Researcher: The target is the CdiI immunity protein domain-containing protein from Microbacterium hydrocarbonoxydans: MLRALVTWDGDPAQLTRELLSSPPFVRSGLVVLRLQDIDAAIRRFVSGRASAEDLADWAECVHTVEDIDLDDAARDLIAQALFELSTPELFGSMEDISTSLLRRISSS

The starting nanobody, numbered sequentially, is: QVQLVESGGGLVQPGRSLRLSCAASGYTVSSRSVAWYRQAPGKQRELVASIFLSSLIFYADSVKGRFTISRDNGKNTVYLQMNSLKPEDTAVYYCNVGGKFYWGQGTQVTVSS

Predicted starting complex, target first:
Amino acid sequence: MLRALVTWDGDPAQLTRELLSSPPFVRSGLVVLRLQDIDAAIRRFVSGRASAEDLADWAECVHTVEDIDLDDAARDLIAQALFELSTPELFGSMEDISTSLLRRISSS
Amino acid sequence: QVQLVESGGGLVQPGRSLRLSCAASGYTVSSRSVAWYRQAPGKQRELVASIFLSSLIFYADSVKGRFTISRDNGKNTVYLQMNSLKPEDTAVYYCNVGGKFYWGQGTQVTVSS
Repeated sequence: MLRALVTWDGDPAQLTRELLSSPPFVRSGLVVLRLQDIDAAIRRFVSGRASAEDLADWAECVHTVEDIDLDDAARDLIAQALFELSTPELFGSMEDISTSLLRRISSS
Repeated sequence: QVQLVESGGGLVQPGRSLRLSCAASGYTVSSRSVAWYRQAPGKQRELVASIFLSSLIFYADSVKGRFTISRDNGKNTVYLQMNSLKPEDTAVYYCNVGGKFYWGQGTQVTVSS
């Protein structure tokens, strides 16, 4: 379920509810969120396969789950990306946010 | 399994201070996003302050310089220090963790002479 959430393989809200409602969390192998996962999610929106609301919901779900680690090599950019994607009303249109993030990811 | 217990609200005069607390269980505040929202009567809930993924701190323009969000990892607790309170700050204040999934019941803050 953690890997499915990170790779957007299913409904993020449903996957997150299942993860958060599980019996006492037993830490198992961590799933690491990388810039390529952010890039893939943004491109799902850009290509029309997901709505702006869907992308925002994905970002919201991904940063909520405790057992998803951030790739240390890009931790600050990943955190900034998730913040902008999950609260787009603070930063502009999802189109502009996506364009800016894709540029920043490609130059990192 | 996530529980949020808010406290510290009340009625205060303009210019005074309040400190809101949110004790969390079932969610670790040290490594994840925590936030304070508020909702005044007849208005939409708005983000007041957040610590996003332990590194990014955000404040709404209306509270910058007056409010400070912080956390105590040992107590798994989030705080909102509210200084120089104004009547416009009157609202129910909600602790939020886990994005859209977990909200406290809210604590009333009323700033009135």

Modeller: All structures and binding effects here are computed, not measured.

Researcher: What does L56→K, in the binder's CDR2, do to binding?

Modeller: Predicted binding becomes much weaker. The leucine rests against the target's A79, Q80 and F83, and with lysine there is no reliable pose. That largely nonpolar helix face probably accommodates a charge poorly.

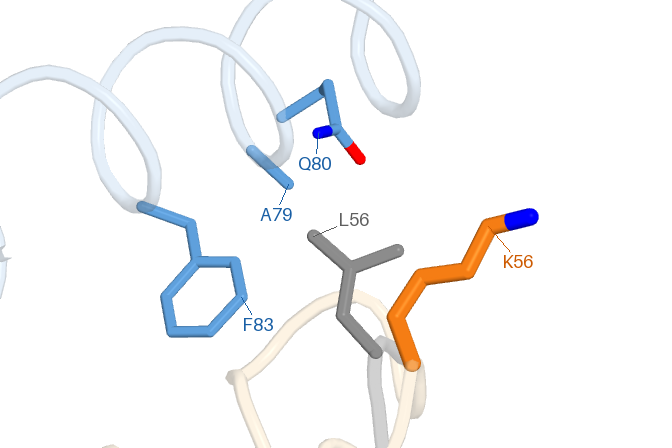
L56→K overlaid on the parent's pose near target A79, Q80 and F83, with the old side chain gray, the new one orange and target residues blue. Only one of the repeated predictions is pictured each time, with dashes for its possible hydrogen bonds; the description keeps to bonds found in a majority of the models.

Researcher: Good or bad for binding: T28→N with R32→L, in CDR1?

Modeller: Neither, by prediction, so the parent sequence stays. Either residue at 28 only grazes target E66. Leucine at 32 keeps the packing against target T64, V65 and E66 but loses arginine's hydrogen bonds to the backbone of V65, E66 and I68. The binder's F101 gains contact with target A13. Those bonds may be dispensable, or the changes may offset each other.

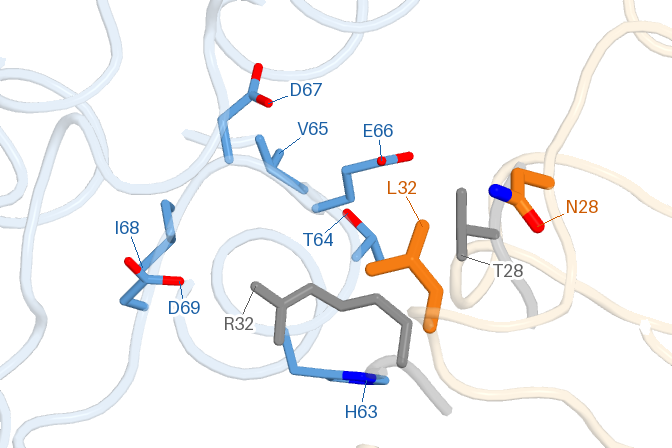
R32→L and T28→N beside target residues H63 through D69.

Researcher: Any binding benefit from G98→D, in CDR3?

Modeller: None; it's a large predicted liability. The glycine's backbone hydrogen-bonds to target T64, and the variant has no dependable pose. There may be no room for a side chain, or the acid may be repelled by target E60.

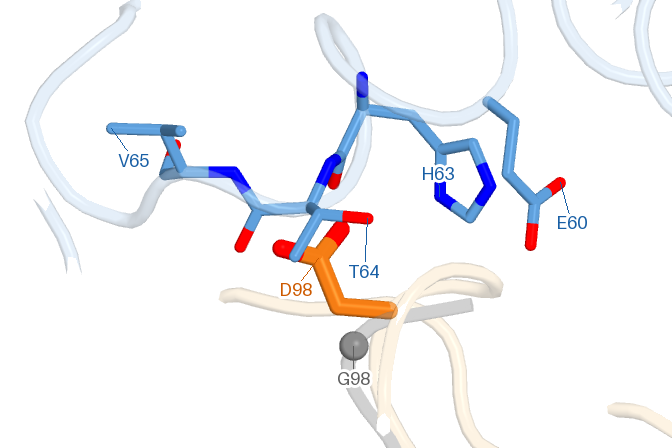
G98→D overlaid on the parent's pose near target E60, H63, T64 and V65.

Researcher: What follows from K100→P, also in CDR3?

Modeller: Modelled binding weakens greatly, with no convincing pose. The lysine forms a salt bridge with target D57, lies against E60 and hydrogen-bonds to it through the backbone. Proline lacks both the charge and a backbone NH, and restricts the loop; any of these could matter.

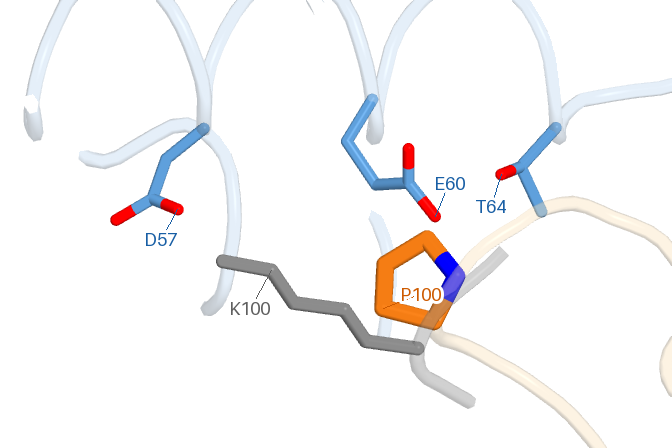
K100→P overlaid on the parent's pose near target D57, E60 and T64.

Researcher: Is the CDR3 substitution Y102→K good or bad?

Modeller: Very bad, in the prediction. The tyrosine covers target L20, and with lysine the pose becomes uncertain. A flexible, charged chain is probably a poor replacement for a ring against leucine.

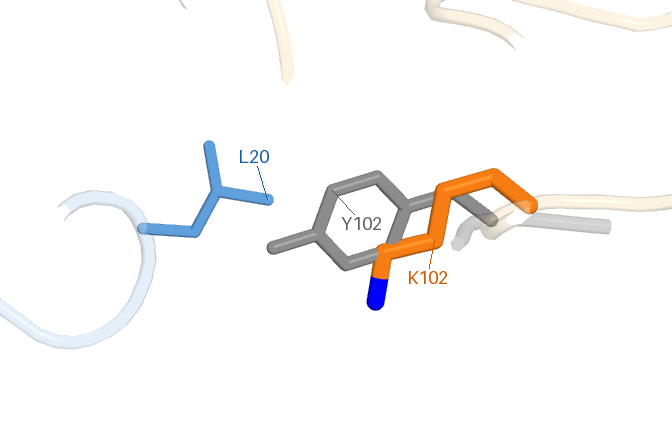
Y102→K near target L20.

Researcher: Does G26→Y, in CDR1, bring any benefit?

Modeller: No predicted benefit or harm, and it isn't kept. Neither residue makes steady contact with the target, so the added ring apparently has nothing to grip.

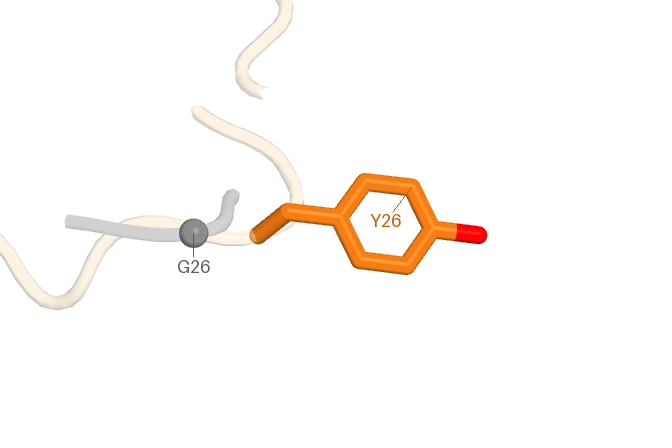
G26→Y, with no target residue close enough to draw.

Researcher: How does F101→H, in CDR3, affect binding?

Modeller: It is expected to weaken. The phenylalanine nestles among target T16, R17, L20 and C61, while histidine yields no trustworthy pose. This site seems to prefer a larger, more hydrophobic ring.

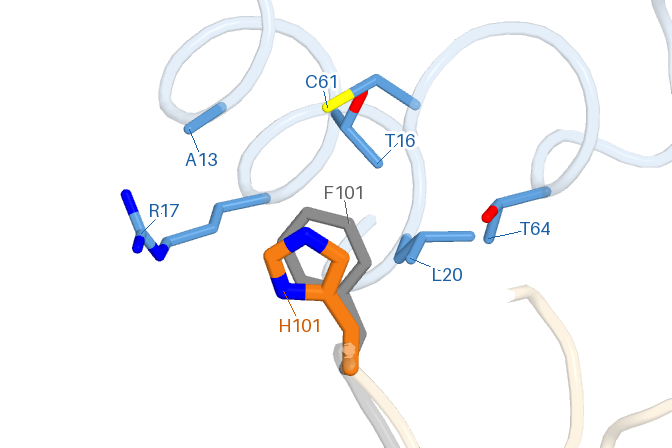
F101→H overlaid on the parent's pose near target T16, R17, L20 and C61.

Researcher: Back in CDR2, is L56→N good or bad?

Modeller: Very bad for predicted binding, again without a reliable pose. Asparagine is uncharged, so charge alone can't explain both results at 56. The target's A79, Q80 and F83 more likely need leucine's hydrophobic surface.

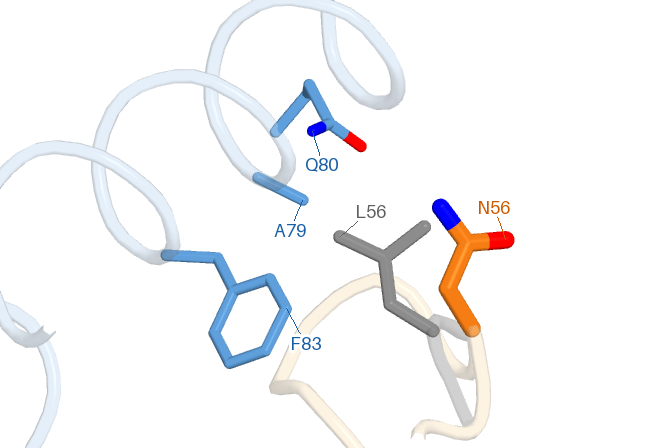
L56→N overlaid on the parent's pose near target A79, Q80 and F83.

Researcher: Any benefit from F52→L in CDR2 together with G98→E in CDR3?

Modeller: None; the pair is a severe predicted liability. F52 sits against target H63, L82 and F83, G98 bonds to target T64, and the variant has no settled pose. The earlier aspartate makes an acid at 98 suspect, but this step can't separate the two substitutions.

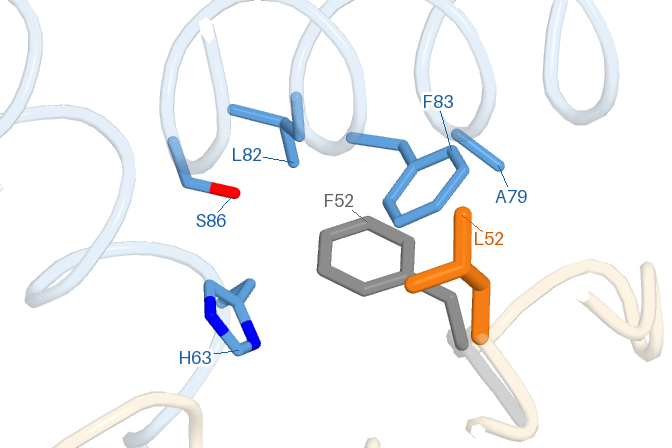
F52→L overlaid on the parent's pose near target H63, L82 and F83.

Researcher: What consequence does G99→K, in CDR3, have?

Modeller: Predicted binding becomes stronger, and this is now the parent sequence. The glycine only brushed target E60, H63 and T64. Lysine forms a salt bridge with E89, hydrogen-bonds to the backbone of S86, and lies along E60, bonding to it through its own backbone. A long, positive side chain plausibly suits this acidic area.

The binder's G98 loses its bond to target T64, and K100 shifts its packing from target E60 to D57, losing its E60 bond. Binder Y27 and L53 gain contact with target E66 and L70, respectively.

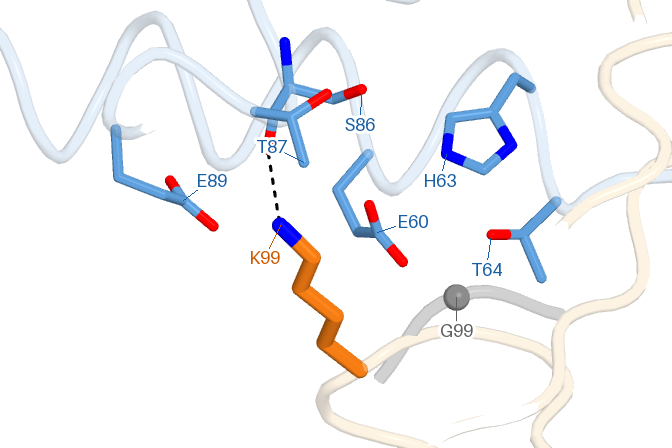
G99→K among target E60, H63, T64, S86 and E89.

Researcher: Good or bad: S31→N, in CDR1?

Modeller: Neither, as modelled, so it isn't carried forward. Serine grazes target E66 and asparagine makes no lasting contact. Binder L53 loses contact with target L70, and binder L56 with target F83, at no evident cost.

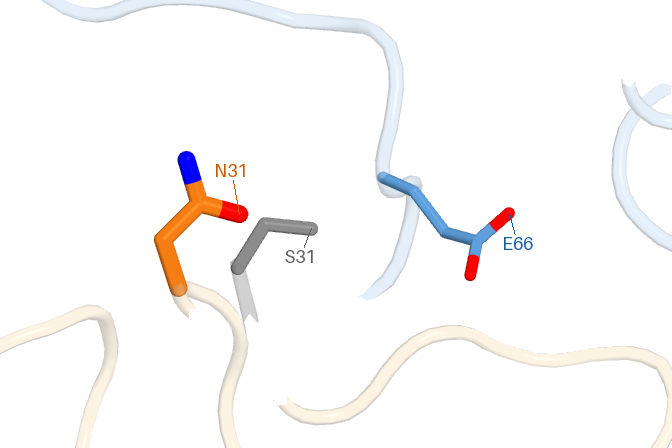
S31→N near target E66.

Researcher: Is anything gained from S55→V with F58→Y, in CDR2?

Modeller: Yes, a predicted benefit, and both enter the parent sequence. Serine hardly reached target A79, whereas valine fits against R75, D76 and A79. Tyrosine keeps phenylalanine's contacts with target F83 and L90, and binder T28 loses a hydrogen bond to target E66. The added nonpolar packing is a plausible cause, but neither substitution appears alone.

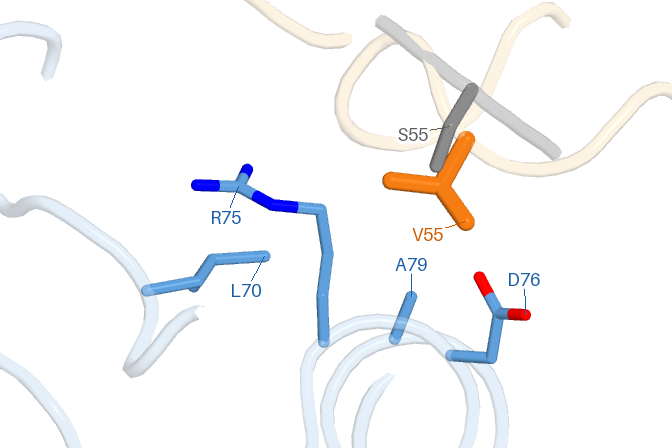
S55→V near target L70, R75, D76 and A79.

Researcher: What does Y27→H, in CDR1, do to binding?

Modeller: It strengthens computed binding and is kept. Yet tyrosine lay against target E66, histidine makes no steady contact, and binder T28 loses a backbone hydrogen bond to E66. The contacts don't explain the gain.

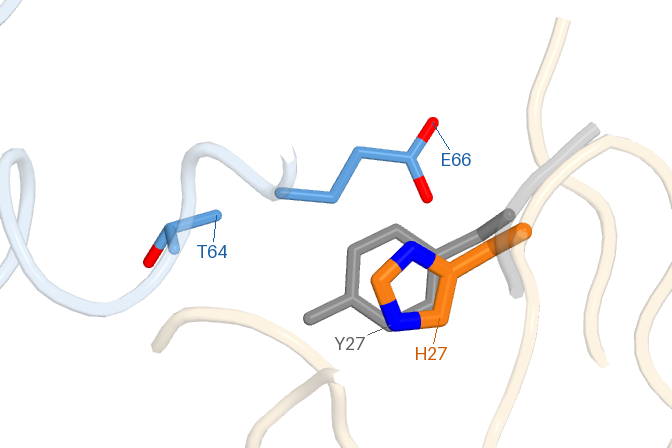
Y27→H near target T64 and E66.

Researcher: Is L53→G, in CDR2, good or bad?

Modeller: Very bad, by prediction. Leucine fills the space between target H63, L70, A79 and L82, and glycine holds none of those contacts. Binder V55 also loses target R75 and A79, and binder L47 loses target F83. The leucine probably anchors its neighbors as well as burying nonpolar surface.

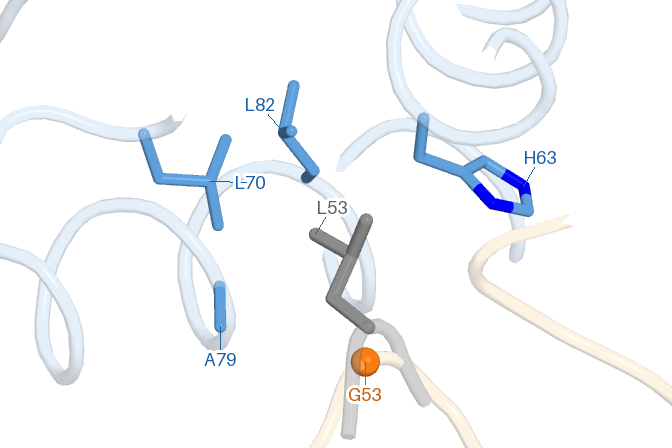
L53→G among target H63, L70, A79 and L82.

Researcher: Any benefit from S31→P, in CDR1?

Modeller: Yes, a predicted benefit, and it joins the parent sequence. Like serine, proline only skims target E66, but the binder's neighboring R32 gains a salt bridge and a backbone hydrogen bond with that glutamate. Proline may hold the loop in a shape that presents the arginine well, which the more flexible asparagine presumably couldn't.

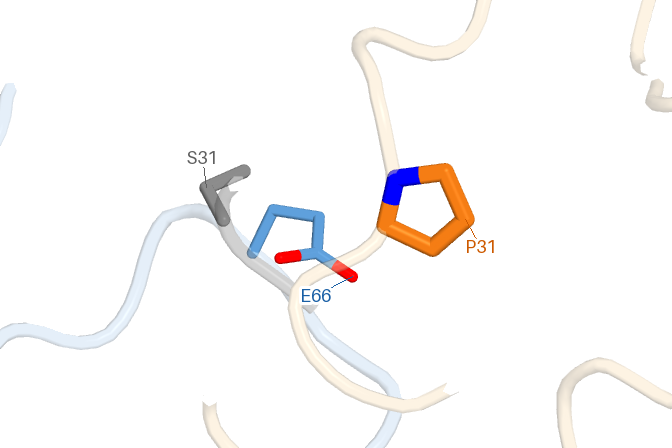
S31→P near target E66, with the earlier binder overlaid on the new pose.

Researcher: How does binding respond to H27→K, in CDR1?

Modeller: Predicted binding is about unchanged, so histidine stays. It now just brushes target L20, and lysine makes no steady contact. Direct contact from this position seems to contribute little.

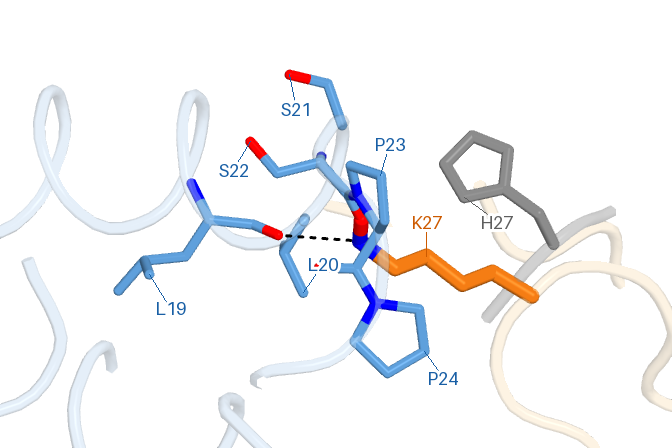
H27→K near target residues L19 through P24.

Researcher: Which design comes out best overall?

Modeller: The one carrying Y27→H, S31→P, S55→V, F58→Y and G99→K. Its predicted binding is far better than the start's, and its modelled interface is confident: QVQLVESGGGLVQPGRSLRLSCAASGHTVSPRSVAWYRQAPGKQRELVASIFLSVLIYYADSVKGRFTISRDNGKNTVYLQMNSLKPEDTAVYYCNVGKKFYWGQGTQVTVSS

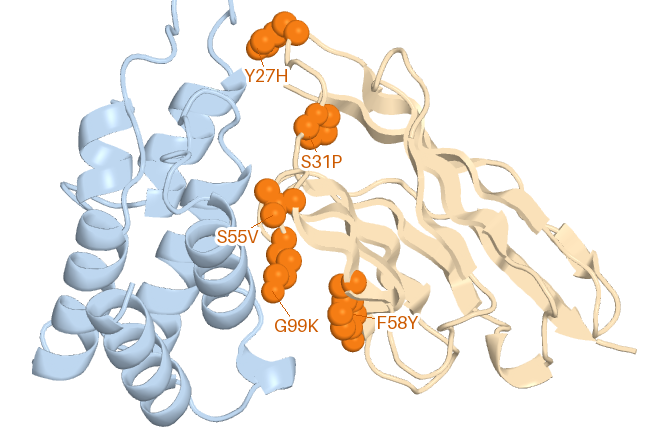
The final complex, with the target pale blue, the binder pale orange and side chains that differ from the start shown as orange spheres.

Researcher: What does this target want from a binder?

Modeller: The predictions favor hydrophobic cover on two helical patches. On one, the binder's F52, L53, V55, L56 and Y58 span target H63, L70, A79, L82, F83 and L90, with the clearest evidence for the two leucines. On the other, binder F101 and Y102 set aromatic rings around target L20.

They also favor positive side chains at the acidic sites: binder K100 at target D57, and K99 along target E60, although its salt bridge to E89 doesn't persist in the final model. Binder P31 appears to help R32 engage target E66, though an earlier variant managed without that arginine. Binder position 26 and, between histidine and lysine, position 27 offer some freedom.

The predictions argue against polar or charged residues at binder position 56, removing the side chain at 53, acids in place of G98, proline at 100, histidine at 101 and lysine at 102.